# Editing a minibinder against ribonuclease P protein

The target is the ribonuclease P protein component from Coxiellaceae.

Target sequence: MSSGFSKNYRIRTTTEFQNVYSGHQFFSGHYYLFYYQNNNFGYPRLGVVAGKKSLKKATTRSCVRRIVKENFRILKYCLPPLDIVFIAKAQSKKASKKVLHACVSQLFRRLITCKIRKTYAEI

Starting binder sequence: QSAEELEAFFVDQLARWLEENAPGDAARRERARRRFAEFLERFERLGGNMSEEEAARFMEEFLRSLQ

All structures and binding outcomes described here come from computer prediction rather than measurement.

## 1. E7M and L40Q

Glu7, in the binder's first helix, forms a salt bridge with target Lys115, while Leu40, in its second helix, packs against target Thr113. With both replaced, the modelled interaction gets much weaker, and the starting design is kept. The variant has no reliable docking position. Losing a charge pair and making a nonpolar contact polar could each contribute.

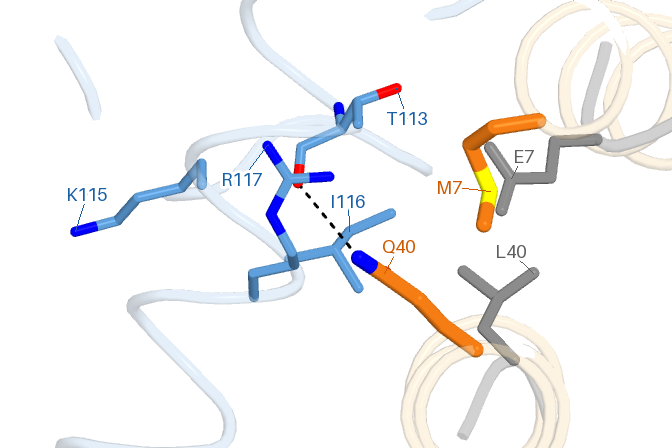
E7M and L40Q near target Thr113, Lys115, Ile116 and Arg117, with old side chains gray, new ones orange and target residues blue. Each close-up shows one of several predicted models, with close polar atoms joined by dashes; the description keeps to bonds found in a majority of the models.

## 2. R29Y and F36S

In the binder's second helix, Arg29 lies against target Tyr77 and Phe36 grazes target Ile112. This pair of edits is predicted to be highly damaging and is dropped. No dependable complex emerges. Tyrosine may fit less well than the flexible arginine, or serine may leave a cavity where the phenyl ring was.

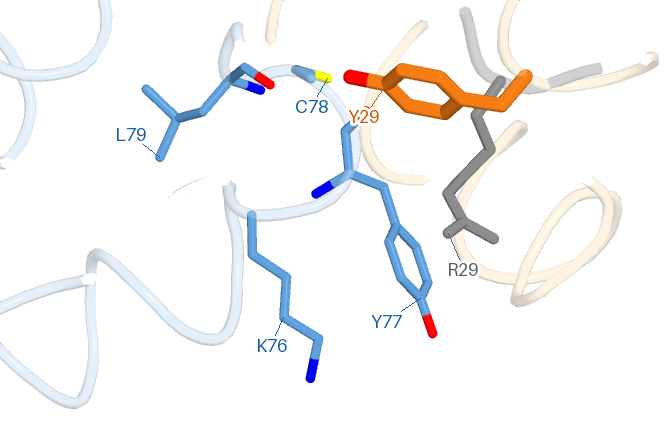
R29Y beside target Lys76, Tyr77, Cys78 and Leu79, with the variant overlaid on the earlier design's pose.

## 3. A15E

Ala15, in the binder's first helix, lightly touches target Ile74, Leu75 and Cys78. The predicted effect of glutamate here is strongly negative, so alanine stays. Although the variant cannot be placed with confidence, a likely explanation is that a larger, charged side chain crowds this nonpolar patch and sheds water without finding a partner.

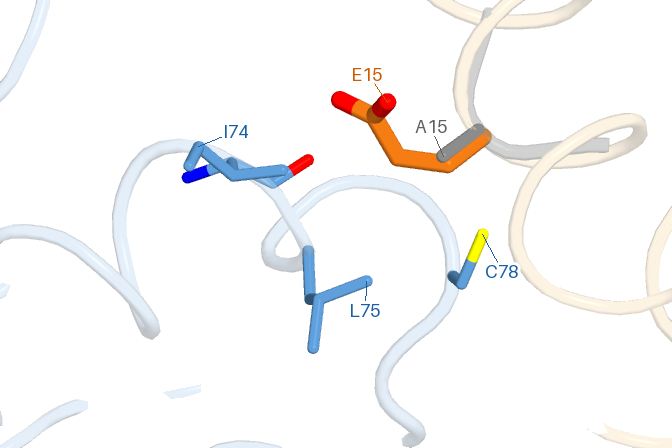
A15E near target Ile74, Leu75 and Cys78, with the variant superimposed on the earlier design's pose.

## 4. E7Q and E44Q

Two binder glutamates become neutral amides: Glu7, which pairs with target Lys115, and Glu44 in the second helix, which only brushes it. The variant is predicted to bind more weakly and is set aside. Its placement is uncertain. Glutamine keeps roughly the shape of glutamate, which suggests that negative charge matters at one or both positions.

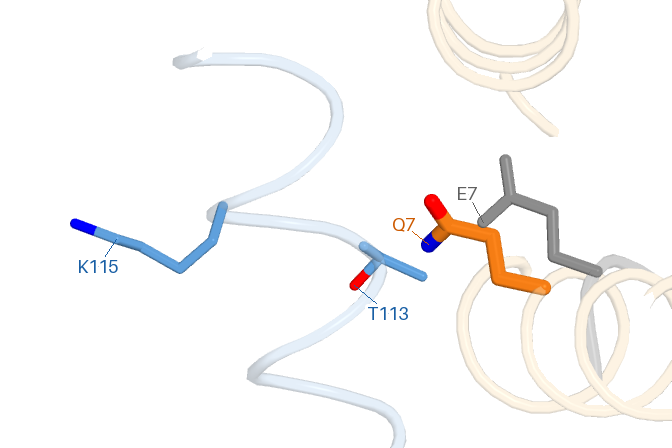
E7Q with target Thr113 and Lys115.

## 5. E4F and L40M

Near the start of the binder's first helix, Glu4 hydrogen-bonds to target Gln106, while binder Leu40 rests on target Thr113. Together the edits are predicted to be deleterious, and neither is retained. The resulting pose is unreliable. Phenylalanine cannot make the original hydrogen bond, but the flexible methionine could share the blame.

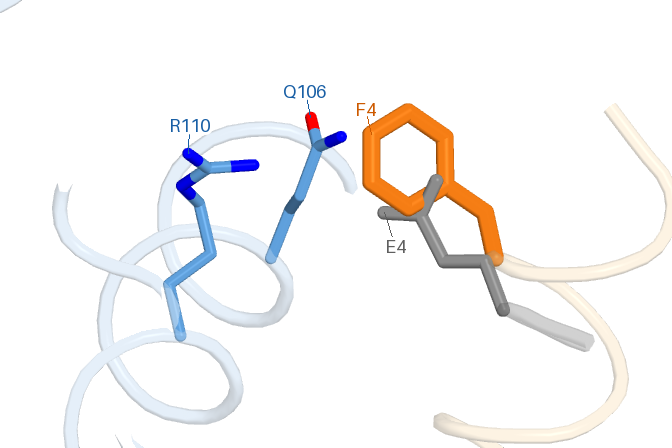
E4F with target Gln106 and Arg110.

## 6. L14V and R29L

Leu14, in the binder's first helix, contacts target Cys78, and binder Arg29 contacts the neighboring target Tyr77. With these edits the modelled interaction gets far weaker, leaving the starting design in place. There is no trustworthy pose to inspect. Both replacements are shorter, so either may fall short of its partner, and valine is also less suited to a helix.

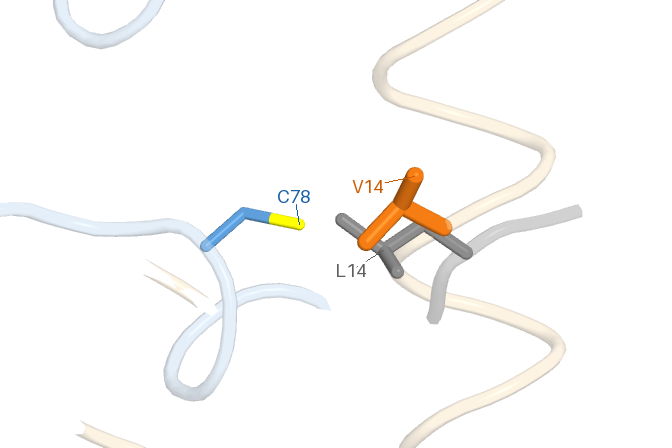
L14V with target Cys78.

## 7. E44R

This edit reverses the charge of binder Glu44, which makes only glancing contact with target Lys115. It is predicted to be severely damaging and is discarded. The binding arrangement is left unresolved, but repulsion from target Lys115 and Arg117 is a plausible cause. Charges can act over distances at which side chains hardly touch.

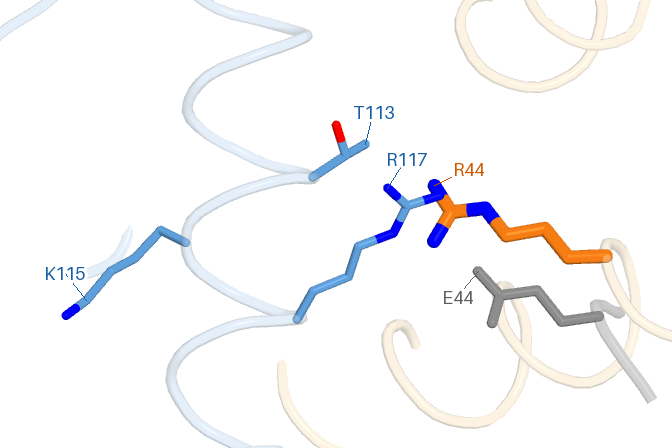
E44R near target Thr113, Lys115 and Arg117.

## 8. E7P

Proline replaces binder Glu7, the salt-bridge partner of target Lys115. The predicted effect is negative, and glutamate is kept. Pro7 packs against target Thr113. In the binder's second helix, Arg33 trades target Pro80 for Ile116, Ala37 also meets Ile116, and Arg34 reaches target Tyr120. These gains apparently do not offset the lost charge pair and proline's tendency to distort a helix.

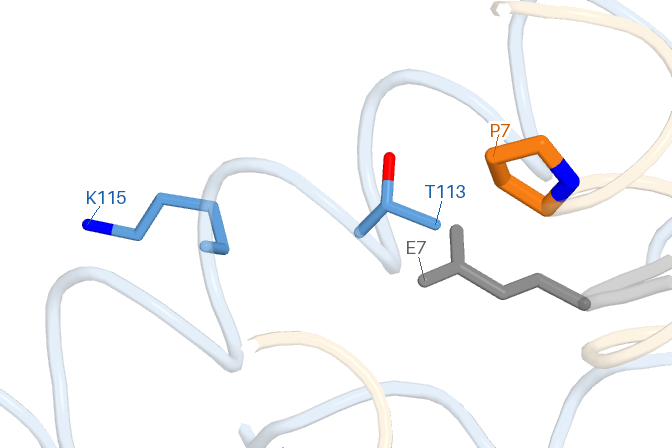
E7P with target Thr113 and Lys115.

## 9. E44W

Binder Glu44, at the fringe of target Lys115, becomes a bulky aromatic residue. The variant is predicted to bind more weakly and is not adopted. It has no well-defined position on the target. Glutamine, arginine and tryptophan all remove the acid here, so lost electrostatic attraction is a reasonable common explanation.

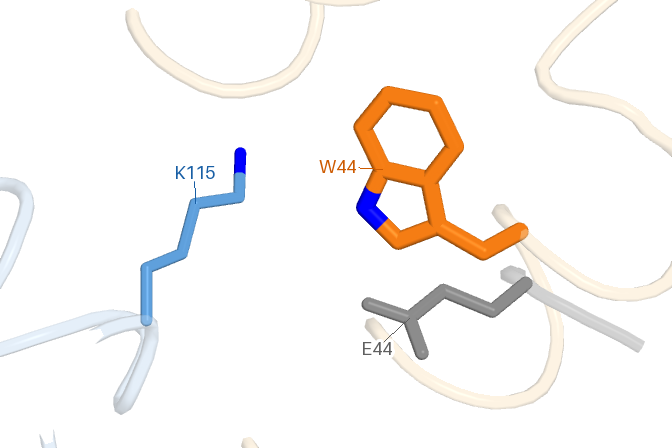
E44W with target Lys115.

## 10. L14M

Methionine takes the place of binder Leu14, which sits against target Cys78. The edit is predicted to be neutral and is not carried forward. Met14 keeps that contact, as might be expected of a similarly sized nonpolar residue. Binder Glu7 moves from target Lys115 to Arg117 and touches Thr113, and binder Glu30 hydrogen-bonds to target Tyr120. Meanwhile, binder Ala8 and Arg33 lose their packing on target Arg109 and Pro80, respectively, so gains and losses may cancel.

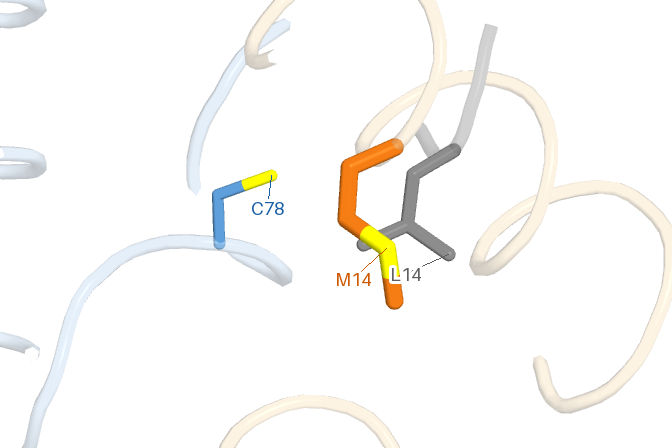
L14M with target Cys78.

## 11. L40I

Binder Leu40, which contacts target Thr113, changes to its isomer. This is predicted to be tolerated, with no clear gain, so the starting design remains the best design so far. Ile40 still meets target Thr113, probably because size and nonpolar character are preserved. Binder Phe36 now packs on target Ile112, and binder Glu44 pairs with target Lys115.

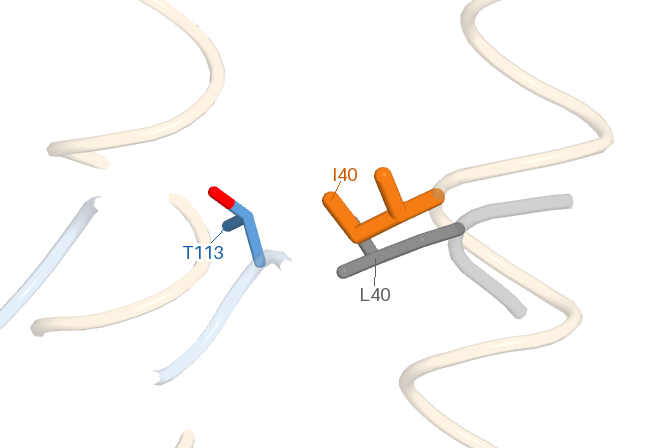
L40I with target Thr113.

## 12. L14F and E19L

Both edits lie in the binder's first helix, where Leu14 touches target Cys78 and Glu19 touches target Tyr77. The modelled interaction gets stronger, and this variant becomes the best design so far.

Phe14 stays on target Cys78, while Leu19 covers both Ile74 and Tyr77 of the target. Binder Glu7 switches from target Lys115 to Arg117, binder Glu30 packs against and hydrogen-bonds to target Tyr120, and binder Arg33 leaves target Pro80. Fuller nonpolar coverage of the patch probably helps, though neither edit can be credited alone.

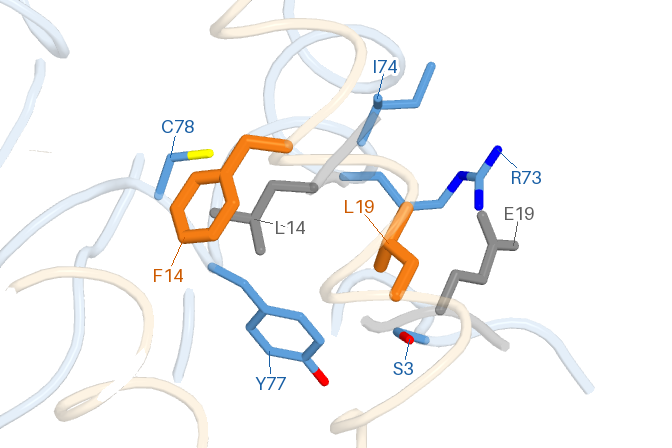
L14F and E19L near target Arg73, Ile74, Tyr77 and Cys78.

## 13. P23A

Pro23 lies in the loop after the binder's first helix, and its backbone hydrogen-bonds to target Tyr77. Alanine here is predicted to be advantageous and joins L14F and E19L. Ala23 preserves the hydrogen bond and also packs against the tyrosine, although binder Phe36 loses contact with target Ile116. Removing the proline ring may let the loop settle more comfortably.

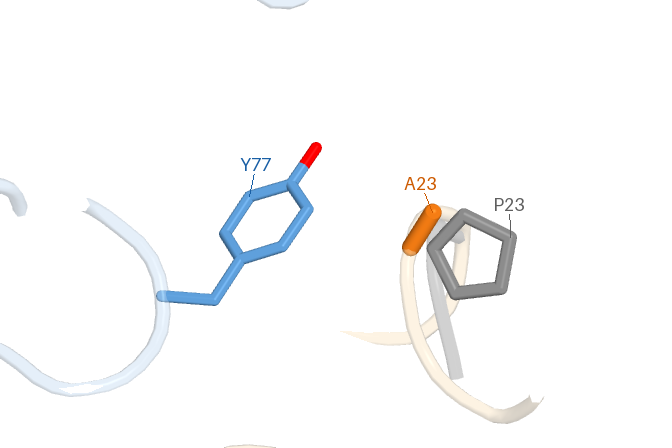
P23A with target Tyr77.

## 14. E30L and L40V

In the binder's second helix, Glu30 packs against and hydrogen-bonds to target Tyr120, and Leu40 contacts target Thr113. The variant is predicted to bind much more weakly, so both edits are rejected.

Leu30 finds no lasting partner, while Val40 still touches target Thr113. Binder Glu7 trades target Arg117 for Lys115, which binder Glu44 also engages, and binder Phe36 meets target Ile112. Binder Leu19 and Arg33 lose target Ile74 and Ile116, respectively. The lost hold on Tyr120 may be responsible, but the smaller valine could also matter.

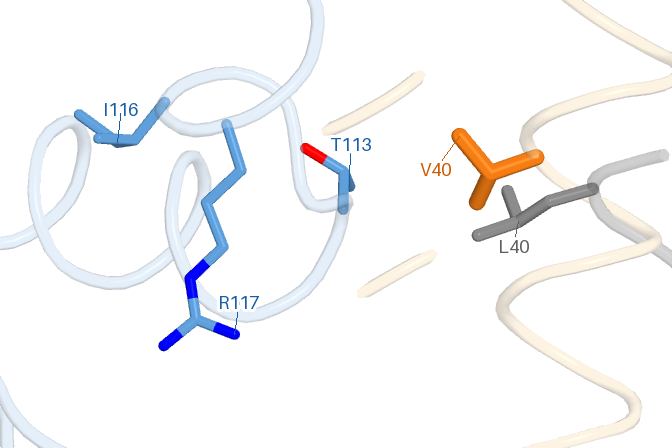
L40V near target Thr113, Ile116 and Arg117.

## 15. D12W

Asp12, in the binder's first helix, forms a salt bridge with target Arg109. Tryptophan is predicted to be deleterious here, and aspartate stays. Trp12 packs against target Ile74, Leu75 and Ser105, but the salt bridge is gone, as is a hydrogen bond from binder Arg33 to target Tyr120. The extra nonpolar contact seems to be worth less than these polar interactions.

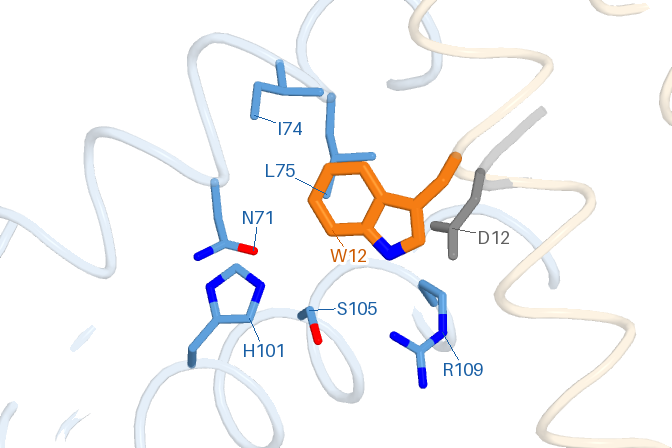
D12W near target Ile74, Leu75, Ser105 and Arg109.

## 16. A8G

This edit removes the methyl group of Ala8, which lies against target Arg109 from the binder's first helix. The predicted effect is positive, and the variant becomes the best design so far. Gly8 only skims the arginine, while binder Phe36 regains target Ile116. Glycine usually destabilizes helices, but here the extra room may allow the binder to seat better.

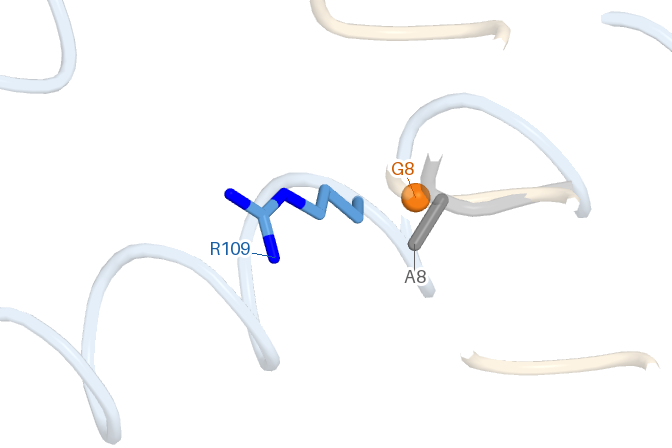
A8G with target Arg109.

## 17. F39L and E60Q

Neither Phe39, in the binder's second helix, nor Glu60, in its third, makes sustained contact with the target. The variant is predicted to bind more tightly, and both edits are kept. The new residues also stay clear of the target, so the contacts do not explain the gain. An effect on the binder's own fold is possible.

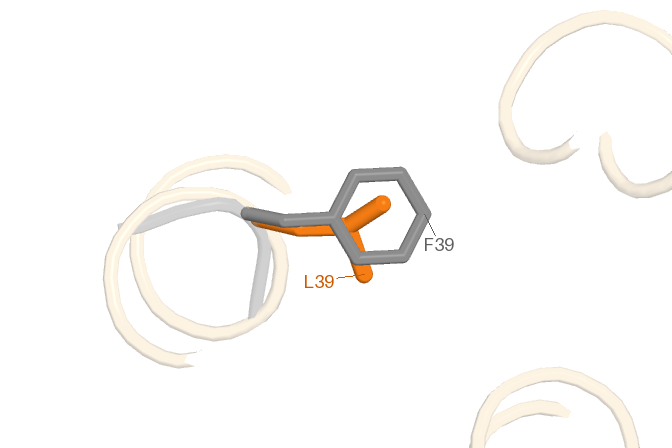
F39L, with no target residue close enough to be drawn.

## 18. A37M

Ala37, in the binder's second helix, packs against target Tyr120. With methionine, the modelled interaction gets much weaker, and the edit is dropped. Met37 only grazes target Ile112 and Cys114. Binder Glu30 loses its hold on target Tyr120, binder Glu7 leaves target Arg117 for Lys115, and binder Glu44 also pairs with that lysine. The longer side chain probably displaces the tyrosine from a close fit that alanine permits.

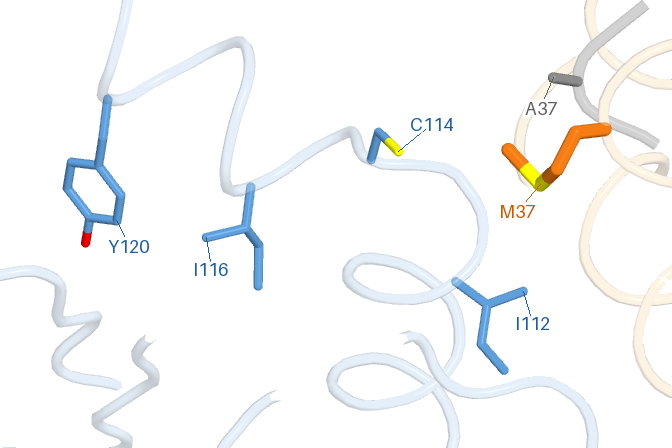
A37M near target Ile112, Cys114, Ile116 and Tyr120.

## The final design

The best design overall carries A8G, L14F, E19L, P23A, F39L and E60Q. It is predicted to bind far more tightly than the starting design, with a confidently modelled interface.

Final binder sequence: QSAEELEGFFVDQFARWLLENAAGDAARRERARRRFAELLERFERLGGNMSEEEAARFMQEFLRSLQ

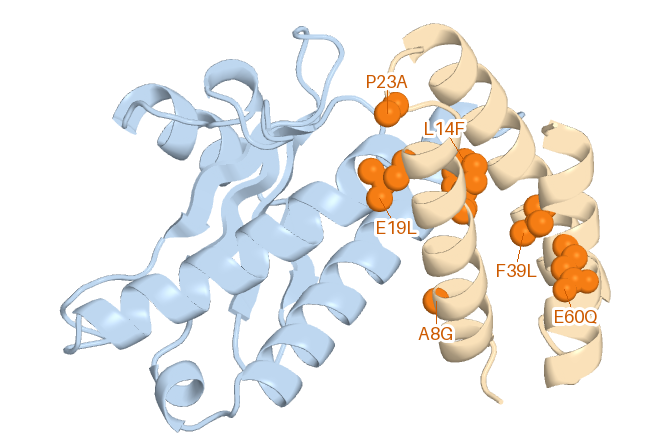
The whole final complex, with the target pale blue, the binder pale orange and side chains that differ from the start shown as orange spheres.

## What this target wants from a binder

The predictions favor nonpolar coverage of target Ile74, Leu75, Tyr77 and Cys78. The binder supplies this through Phe14, Leu18, Leu19 and the small Ala15 and Ala23, with Arg29 also lying against the tyrosine.

They also favor acidic partners for the target's arginines. Binder Glu4 pairs with Arg110 and hydrogen-bonds to Gln106, Asp12 pairs with Arg109, and Glu7 and Glu44 both engage Arg117. Alongside these charges, binder Val11 packs against target Arg109 and Ile112, Phe36 against Ile116, and Leu40 against Thr113, Ile116 and Arg117. Isoleucine is tolerated at binder position 40, and glycine is preferred to alanine at position 8.

Target Tyr120 is held by binder Glu30, Arg33, Arg34 and Ala37, a combination of hydrogen-bonding side chains and one small residue. Binder Arg33 also links this site to the nonpolar patch by hydrogen-bonding to the backbone of target Tyr77.

On the binder, the predictions argue against glutamate at position 15, a long side chain at 37, proline at 7, and giving up the acids at 12 and 44. Evidence about positions 4, 29, 30 and 36 is less direct, because each changes only alongside another edit.